# An antibody against the helical face of a nonstructural protein

The antibody covered a surface of its target, a nonstructural protein, made of two helical segments, a short strand and a loop. Charged and hydrophobic side chains lay close together there.

Target sequence: MKIFIVKDKLSNTPAGVPFFSPARESAVRDCLVQFKGHENTLNQFDLYEIGEYDAVEGRIISSDFSLICNLTQGQDLINNKLGLSRN

Starting antibody Fv: VH: EVQLLESGGGLVQPGGSLRLSCAASGFTFGKHSMSWVRQAPGKGLEWVSSIERGEGDTYYADSVKGRFTISRDNSKNTLYLQMNSLRAEDTAVYYCARDVDFDPFFFDGMDVWGQGTTVTVSS VL: QAVLTQPASLSASPGASASLTCTLRSGFSVGSYFIYWYQQKPGSPPQYLLRYFNEYFKQQGSGVPSRFSGSKDASANAGILLISGLQSEDEADYYCMIAYDNAAVFGGGTKLTVL

The two are predicted to dock like this:
Amino acid sequence: MKIFIVKDKLSNTPAGVPFFSPARESAVRDCLVQFKGHENTLNQFDLYEIGEYDAVEGRIISSDFSLICNLTQGQDLINNKLGLSRN
Amino acid sequence: EVQLLESGGGLVQPGGSLRLSCAASGFTFGKHSMSWVRQAPGKGLEWVSSIERGEGDTYYADSVKGRFTISRDNSKNTLYLQMNSLRAEDTAVYYCARDVDFDPFFFDGMDVWGQGTTVTVSS
Amino acid sequence: QAVLTQPASLSASPGASASLTCTLRSGFSVGSYFIYWYQQKPGSPPQYLLRYFNEYFKQQGSGVPSRFSGSKDASANAGILLISGLQSEDEADYYCMIAYDNAAVFGGGTKLTVL
């Protein structure tokens, strides 16, 4: 499991709590659900990967904040996919 | 070993019909979206049609809408392309292609291709 | 006007690098799309090489050497396939593709010659 956080670009502060997701792509989808109805604000937020959970060792491994994408790019990534296996 | 094998190509007159088949093996066919891509002699690749996994939605290039029908039989691991009202410009090698992995979150493009089957539309 | 434009041909020497471009039409932003790349040798079907959206959303095809890589040039509105350490076996046609409006759209292809 990977660990993610959304940051507000203007304040450079967290826009919520860290969350788990199995992959970067699912993290994008999951955080975009929280912006349904507020899509005009997506460009103000960035998604970061900040660590992972090692289920075999039972520990959290933190990393530096890695900018995955801006949420406008995240929406583009979801929208402009080959429309073939999106369930 | 993942394999795709097209068949059903041949010579047909304009206005005629032809049905292509693509036999799939080495993977869980029903979990993959599938596509047909064609290549006219000496020309580039042209996407023709796609069908989503399961009994999913179908999509067509404008050049074939209303004339071609993509379908699949998941119990037989077979993809089909029914081609009606054929025209000279439909002359091409037709490839069957699989989308990579059915990660429910993401698509990988057409990662496995068959050898192609040749369709010639000529008087 | 074609959605994706590729130069018809490109030549490079063995051991050098080749940079193949895939330019999106006005109205399409390269930053909004995965750019998929395919190699086709004469008499063979296309073979998937890689896809690139950014450094965090990219994938190398199975068995594709790491000397093949994707990138983007935002100022040129183009996807780029970089092939380093060119070998004679890299001589082929190269196609880019994007997914748009539930369709796949291919570029016209670039014939790479290794002299």

One helix carried Arg24, Glu25, Val28 and Arg29, and the other Gln73, Asp76, Leu77 and Asn80. The strand included Ile68 and Cys69, and the loop began at Lys81. Antibody residues are prefixed H: (heavy) or L: (light), and target residues have no prefix. Numbering is sequential along each chain.

Every structure and outcome here reflects a computed view of the interface rather than a laboratory measurement. Each variant was made from the best design so far and compared with it.

## Variant 1: H:Ser33Leu + H:Phe107Val + L:Phe57His

L:Phe57 in CDR-L2 lay against Arg24, Glu25, Val28, Ile68, Cys69 and Leu77. H:Phe107 in CDR-H3 covered Lys81 through Leu84, while H:Ser33 in CDR-H1 had no lasting contact.

Predicted affinity fell, and the starting design was retained. The variant could not be placed reliably on the target. Polar histidine may have suited the hydrophobic patch poorly, but its effect was not isolated.

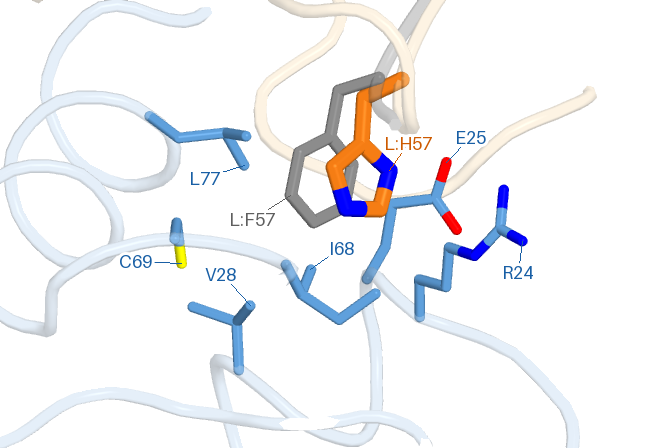
L:Phe57His, overlaid on the earlier pose near Val28, Ile68 and Leu77, with the old side chain gray, the new one orange and target residues blue. Here and below, any dashes link polar atoms that lie close in one sampled model; a bond that most other predictions lack is treated as absent in the text.

## Variant 2: H:Tyr59Val + H:Asp99Gly + L:Phe53Tyr

L:Phe53 in CDR-L2 rested on Gln73 and Leu77. H:Tyr59 in CDR-H2 grazed Gly83, and H:Asp99 in CDR-H3 had no regular target partner.

Computed binding went down sharply, leaving no dependable pose to explain why. Glycine may have loosened CDR-H3, or the added hydroxyl at L:53 may have fitted poorly against the helix.

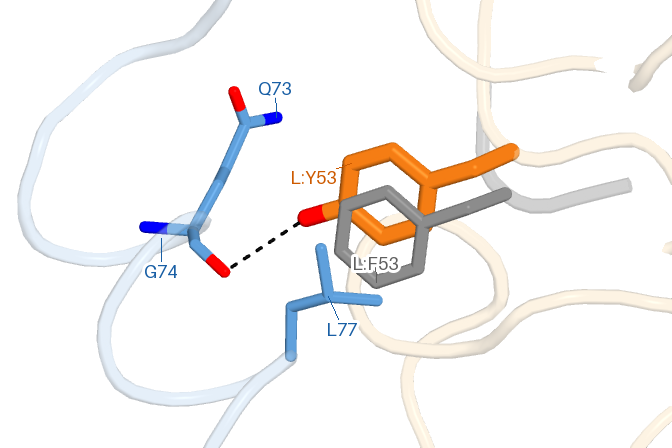
L:Phe53Tyr beside Gln73, Gly74 and Leu77.

## Variant 3: H:Pro104Tyr + L:Ala99Trp + L:Asn102Ser

H:Pro104 in CDR-H3 brushed Arg29. In CDR-L3, L:Ala99 sat against Lys81 and Leu82, while L:Asn102 made no consistent contact.

Predicted affinity stayed about level, so nothing was kept. In a shifted pose, the tyrosine met Pro22, Ala23, Glu25 and Ser26, and the serine hydrogen-bonded to the Gly83 backbone. The bulky tryptophan only skimmed Asn80, so gains and losses may have cancelled.

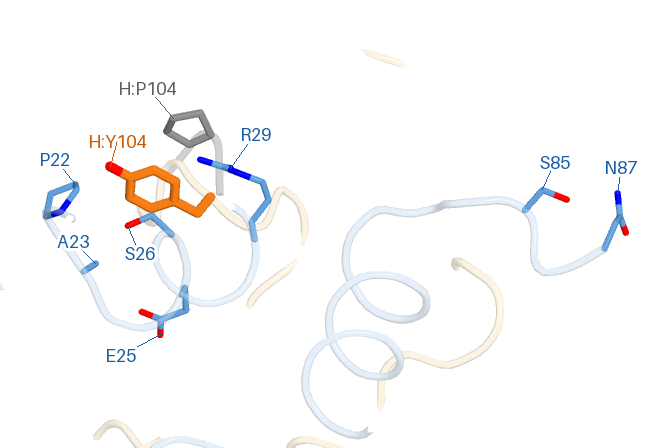
H:Pro104Tyr with Pro22, Ala23, Glu25, Ser26 and Arg29.

## Variant 4: L:Ser29Asn + L:Tyr56Gly

L:Tyr56 in CDR-L2 leaned on Arg24, Ser66, Leu67 and Ile68, and its backbone hydrogen-bonded to Arg24. L:Ser29 in CDR-L1 had no stable contact.

The pair was predicted to stabilize the complex and was carried forward. Glycine gave up the ring's packing but preserved the backbone bond, and the asparagine found no partner. Elsewhere, H:Arg53 gained a hydrogen bond to Asn87 and H:Tyr59 settled onto Gly83. A smaller, more flexible residue perhaps let the antibody seat better.

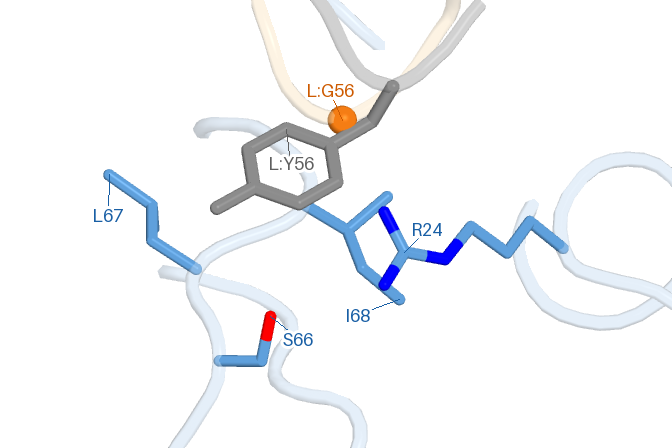
L:Tyr56Gly with Arg24, Ser66, Leu67 and Ile68.

## Variant 5: H:Asp103Ser + L:Ser32Glu

L:Ser32 in CDR-L1 hydrogen-bonded to Asp76 and, through its backbone, to Asn80. H:Asp103 in CDR-H3 lightly touched Glu25.

This variant was expected to be a much weaker binder, and its placement was uncertain. Repulsion between the new glutamate and Asp76 was a plausible cause, although losing H:Asp103 may also have mattered.

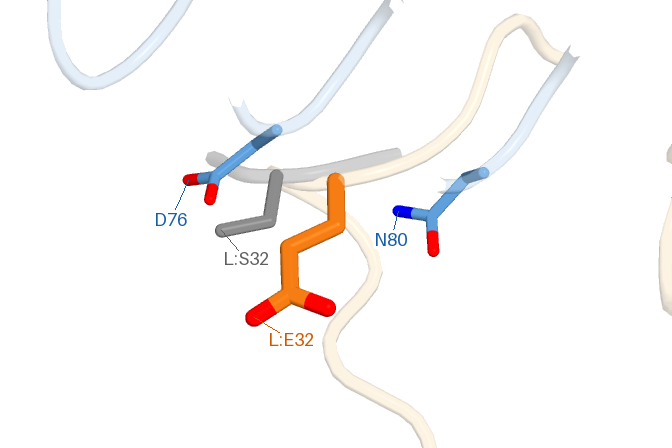
L:Ser32Glu beside Asp76 and Asn80.

## Variant 6: L:Phe28Leu + L:Ser32Lys

The same serine, bonded to Asp76 and Asn80, became lysine. Its CDR-L1 neighbour L:Phe28 had no persistent contact.

Computed binding hardly moved, and neither replacement was retained. Lysine lay against Asp76 and kept the backbone bond to Asn80, but the hydrogen bond to Asp76 disappeared, as did that between H:Arg53 and Asn87. Tolerance of this long side chain suggested that length alone did not explain variant 5.

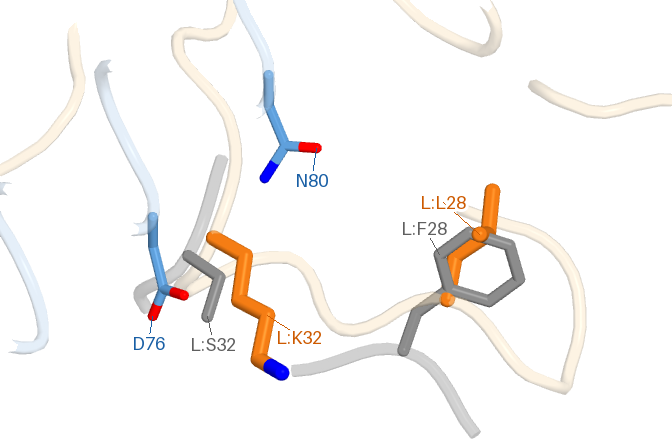
L:Ser32Lys + L:Phe28Leu, with Asp76 and Asn80.

## Variant 7: H:Glu52Asp + H:Phe106Leu + L:Asn54Leu

H:Glu52 in CDR-H2 touched Gly83 and Leu84, and H:Phe106 in CDR-H3 touched Glu25, Leu77 and Ile78. L:Asn54 in CDR-L2 hydrogen-bonded to the Ile68 backbone.

The replacements were predicted to diminish binding. The shorter aspartate scarcely reached Gly83, H:Leu106 retained only Glu25, and the Asn87 bond was lost. L:Leu54 met Cys69 and Gln73, but its side chain could not hydrogen-bond to the strand, a likely part of the cost.

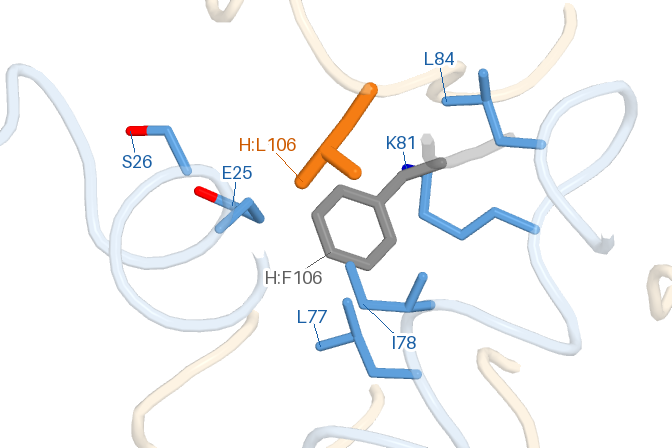
H:Phe106Leu with Glu25, Leu77, Ile78 and Lys81.

## Variant 8: H:Ser50Ile + H:Arg53Lys

In CDR-H2, H:Ser50 just reached Leu82 and H:Arg53 hydrogen-bonded to Asn87.

Predicted affinity was essentially unchanged, and the pair was set aside. Isoleucine packed against Leu82, while lysine lost hold of Asn87. Either these changes offset each other or neither mattered much.

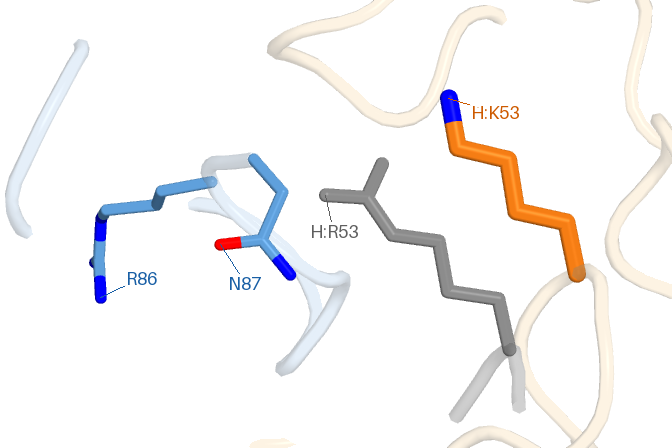
H:Arg53Lys near Arg86 and Asn87.

## Variant 9: H:Phe105Lys + L:Tyr33Phe + L:Asn102Ser

H:Phe105 in CDR-H3 lay on Arg29, and L:Tyr33 in CDR-L1 on Asn80. L:Asn102 brushed Lys81 and Leu82.

The variant was expected to bind about as well and was not adopted. Neither lysine nor serine held a contact, and the Asn87 bond went. L:Phe33 still covered Asn80, suggesting that the tyrosine hydroxyl was dispensable.

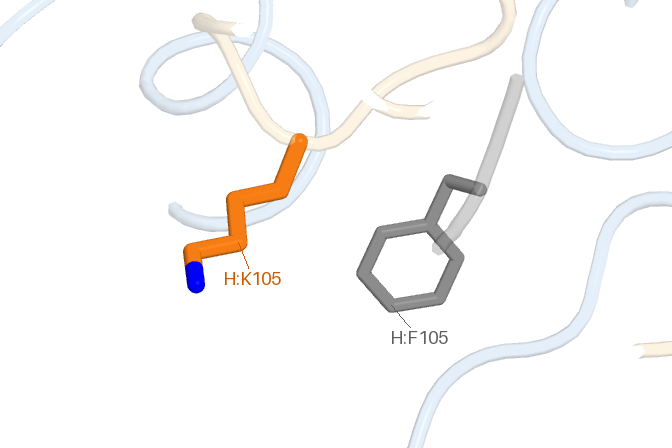
H:Phe105Lys, with the earlier antibody overlaid on the new pose and no target residue near enough to draw.

## Variant 10: H:Phe105Ala + H:Phe106Leu

Two adjacent CDR-H3 rings were replaced: H:Phe105 on Arg29, and H:Phe106 on Glu25, Leu77 and Ile78.

Computed binding held about steady, leaving the best design so far in place. Leucine contacted Glu25 and Arg29 and made a backbone hydrogen bond to Lys81. H:Pro104 reached Pro22, while the Asn87 bond was lost. The loop apparently compensated, which pointed toward the other replacements as the trouble in variant 7.

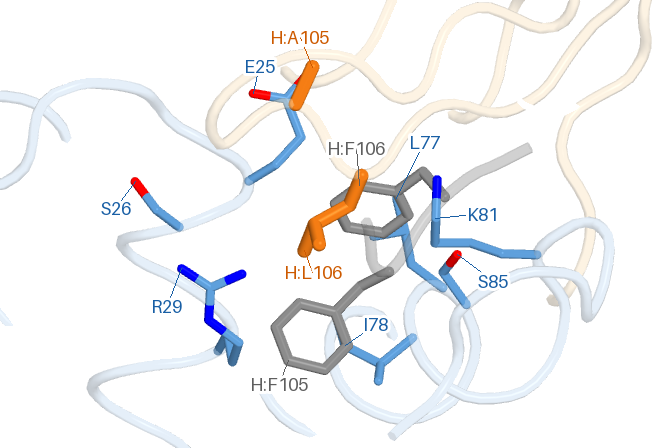
H:Phe106Leu + H:Phe105Ala with Glu25, Arg29, Leu77, Ile78 and Lys81.

## Variant 11: H:Val100Ile + L:Phe57Leu + L:Asp101Asn

L:Phe57 still occupied the patch between the helices and the strand. Neither H:Val100 in CDR-H3 nor L:Asp101 in CDR-L3 consistently touched the target.

Predicted affinity rose, and all three replacements were kept. Leucine held Arg24, Glu25, Ile68 and Cys69 but released Val28 and Leu77, and the other new residues stayed unengaged. H:Asp103 gained a salt bridge to Arg29 as the Asn87 bond disappeared. That bridge may have helped, and leucine, unlike histidine, kept L:57 nonpolar, but no single replacement could be credited.

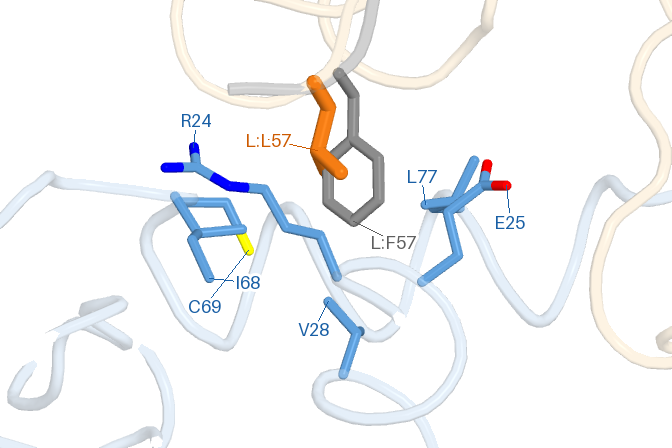
L:Phe57Leu among Arg24, Glu25, Val28, Ile68, Cys69 and Leu77.

## Variant 12: H:Glu52Lys + H:Phe107Val

Both old residues faced the target's loop, H:Glu52 at Gly83 and H:Phe107 at Leu82.

The pair was predicted to leave the complex about as stable and was not kept. Both contacts vanished and the pose shifted. H:Phe106 took over Leu82, and L:Asn101 formed backbone-to-backbone hydrogen bonds with Asn80 and Lys81, possibly making up the difference.

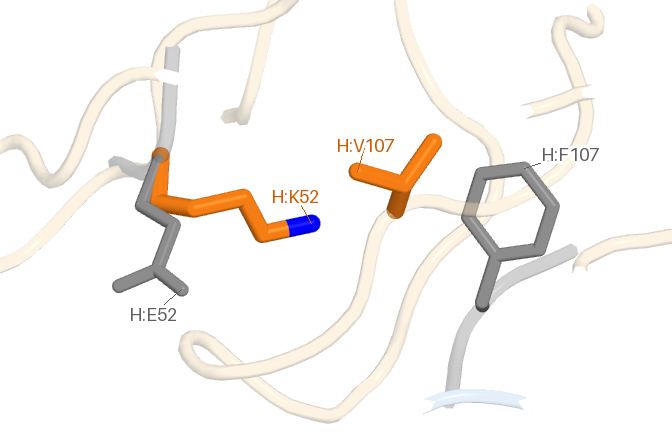
H:Phe107Val + H:Glu52Lys, with the earlier antibody superimposed on the new pose and no target residue within drawing range.

## Variant 13: H:Tyr59Phe + L:Ala103Tyr

H:Tyr59 rested on Gly83, and L:Ala103 in CDR-L3 grazed Leu82.

Little happened to predicted affinity, and neither replacement went forward. The contacts also stayed the same, so the ring at H:59 seemed sufficient here, and extra bulk at L:103 found nothing more to grip.

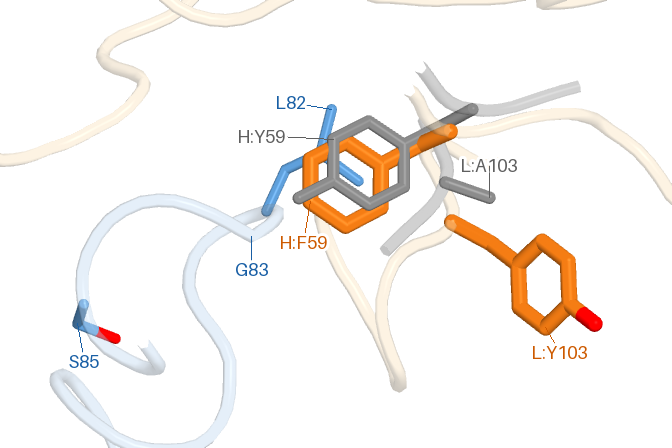
H:Tyr59Phe + L:Ala103Tyr near Leu82, Gly83 and Ser85.

## Variant 14: L:Phe28Leu + L:Phe34Glu

In CDR-L1, L:Phe34 lay against Glu25 and Leu77, while L:Phe28 had no regular partner.

Computed binding went up, making this the best design so far. Glutamate kept the Leu77 contact and formed a salt bridge with Lys81, and L:Leu57 gained Val28 and Leu77. These gains presumably outweighed the like charge of nearby Glu25. L:Leu28 made no lasting contact and had appeared in neutral variant 6, so glutamate was the likelier contributor.

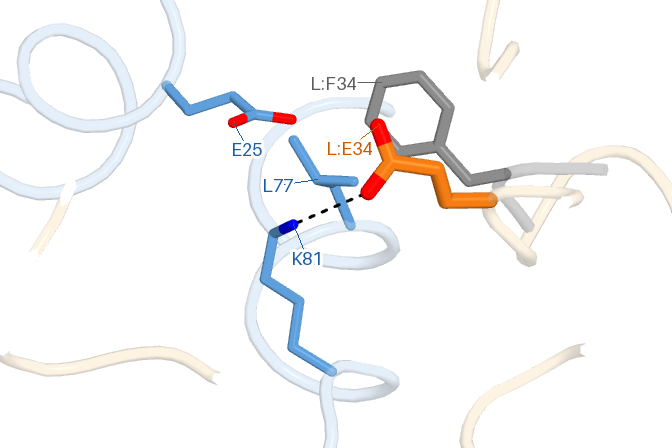
L:Phe34Glu with Glu25, Leu77 and Lys81.

## Variant 15: H:Glu52Asp + H:Phe106Ala + L:Phe53Ile

H:Glu52 now touched Leu84, and H:Phe106 spanned Arg29, Ile78 and Lys81. L:Phe53 covered Gln73 and Leu77.

Predicted affinity fell steeply. Aspartate lost contact, alanine only brushed Leu82, and isoleucine retained just Leu77. Despite new hydrogen bonds to Gln73 elsewhere, L:Glu34 and L:Leu57 came off Leu77, and L:Ala99 off Leu82. Shrinking three side chains together probably removed too much packing.

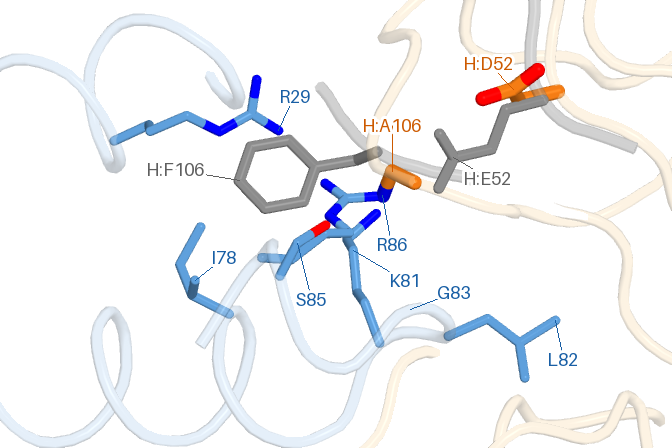
H:Phe106Ala + H:Glu52Asp with Arg29, Ile78, Lys81, Leu82 and Gly83.

## Variant 16: H:Glu52Ile + H:Phe107Leu

H:Glu52 sat against Leu84, and H:Phe107 against Leu82.

This was expected to be a comparable binder and was not retained. Isoleucine had no stable contact, leucine merely skimmed Lys81, and L:Leu57 left Val28. A new hydrogen bond from L:Tyr36 to Lys81 may have compensated.

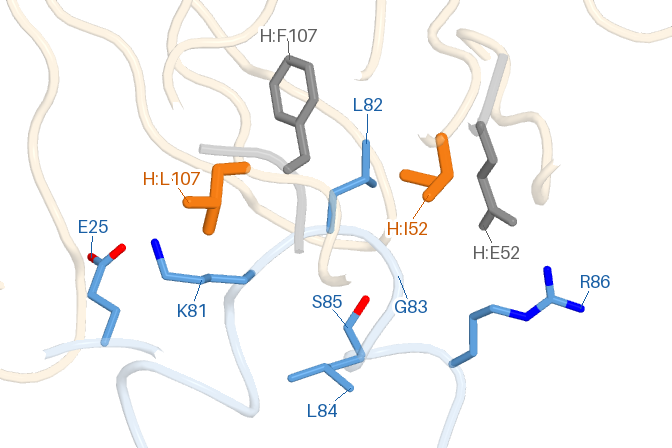
H:Phe107Leu + H:Glu52Ile with Glu25 and Lys81 through Arg86.

## Variant 17: H:Arg53Lys + H:Asp57Met + L:Phe53Tyr

L:Phe53 lay on Gln73 and Leu77. In CDR-H2, neither H:Arg53 nor H:Asp57 held a target contact.

The combination was predicted to destabilize the complex. Lysine remained unengaged and methionine grazed Arg86. Tyrosine preserved the packing and hydrogen-bonded to the Gly-flanked Gln73 backbone, and H:Phe106 gained Glu25 and Leu84. However, L:Ser32 lost both its bond and its packing with Asp76, so accommodating the hydroxyl may have cost a more useful interaction.

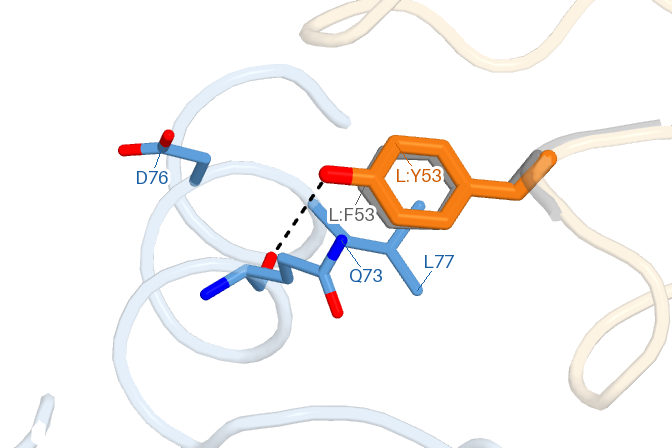
L:Phe53Tyr beside Gln73, Asp76 and Leu77.

## The resulting design

Variant 14 was the overall best and was expected to be a far stronger binder than the start. It carried H:Val100Ile + L:Phe28Leu + L:Ser29Asn + L:Phe34Glu + L:Tyr56Gly + L:Phe57Leu + L:Asp101Asn.

Final sequence: VH: EVQLLESGGGLVQPGGSLRLSCAASGFTFGKHSMSWVRQAPGKGLEWVSSIERGEGDTYYADSVKGRFTISRDNSKNTLYLQMNSLRAEDTAVYYCARDIDFDPFFFDGMDVWGQGTTVTVSS VL: QAVLTQPASLSASPGASASLTCTLRSGLNVGSYEIYWYQQKPGSPPQYLLRYFNEGLKQQGSGVPSRFSGSKDASANAGILLISGLQSEDEADYYCMIAYNNAAVFGGGTKLTVL

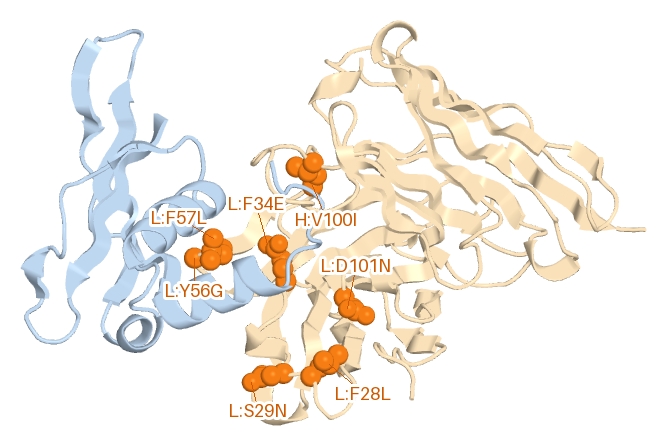
The whole final complex, with the target pale blue, the antibody pale orange and side chains that differ from the start as orange spheres.

## What this target wants from a binder

The predictions favored a nonpolar light-chain centre, with leucine at L:57 among Val28, Ile68 and Leu77, and phenylalanine at L:53 on Gln73 and Leu77. Hydrogen bonds surrounded it, from L:Ser32 to Asp76, L:Asn54 to the Ile68 backbone, and the L:Gly56 backbone to Arg24. Acidic side chains met the target's positive charges, L:Glu34 and H:Asp108 at Lys81 and H:Asp103 at Arg29, while framework residue L:Arg51 paired with Glu25. A sizeable hydrophobic side chain, phenylalanine or leucine, appeared to suit H:106, whereas the rings at H:105 and H:107 could be spared in some combinations.

Because replacements came in groups, the cautions remained inferences. The predictions disfavored variants with glutamate at L:32, histidine at L:57, tyrosine or isoleucine at L:53, leucine at L:54 or alanine at H:106. Aspartate at H:52 also appeared only in disfavored variants, although lysine and isoleucine were tolerated there. Overall, they favored matching charges and preserving the packing around Leu77 over adding bulk.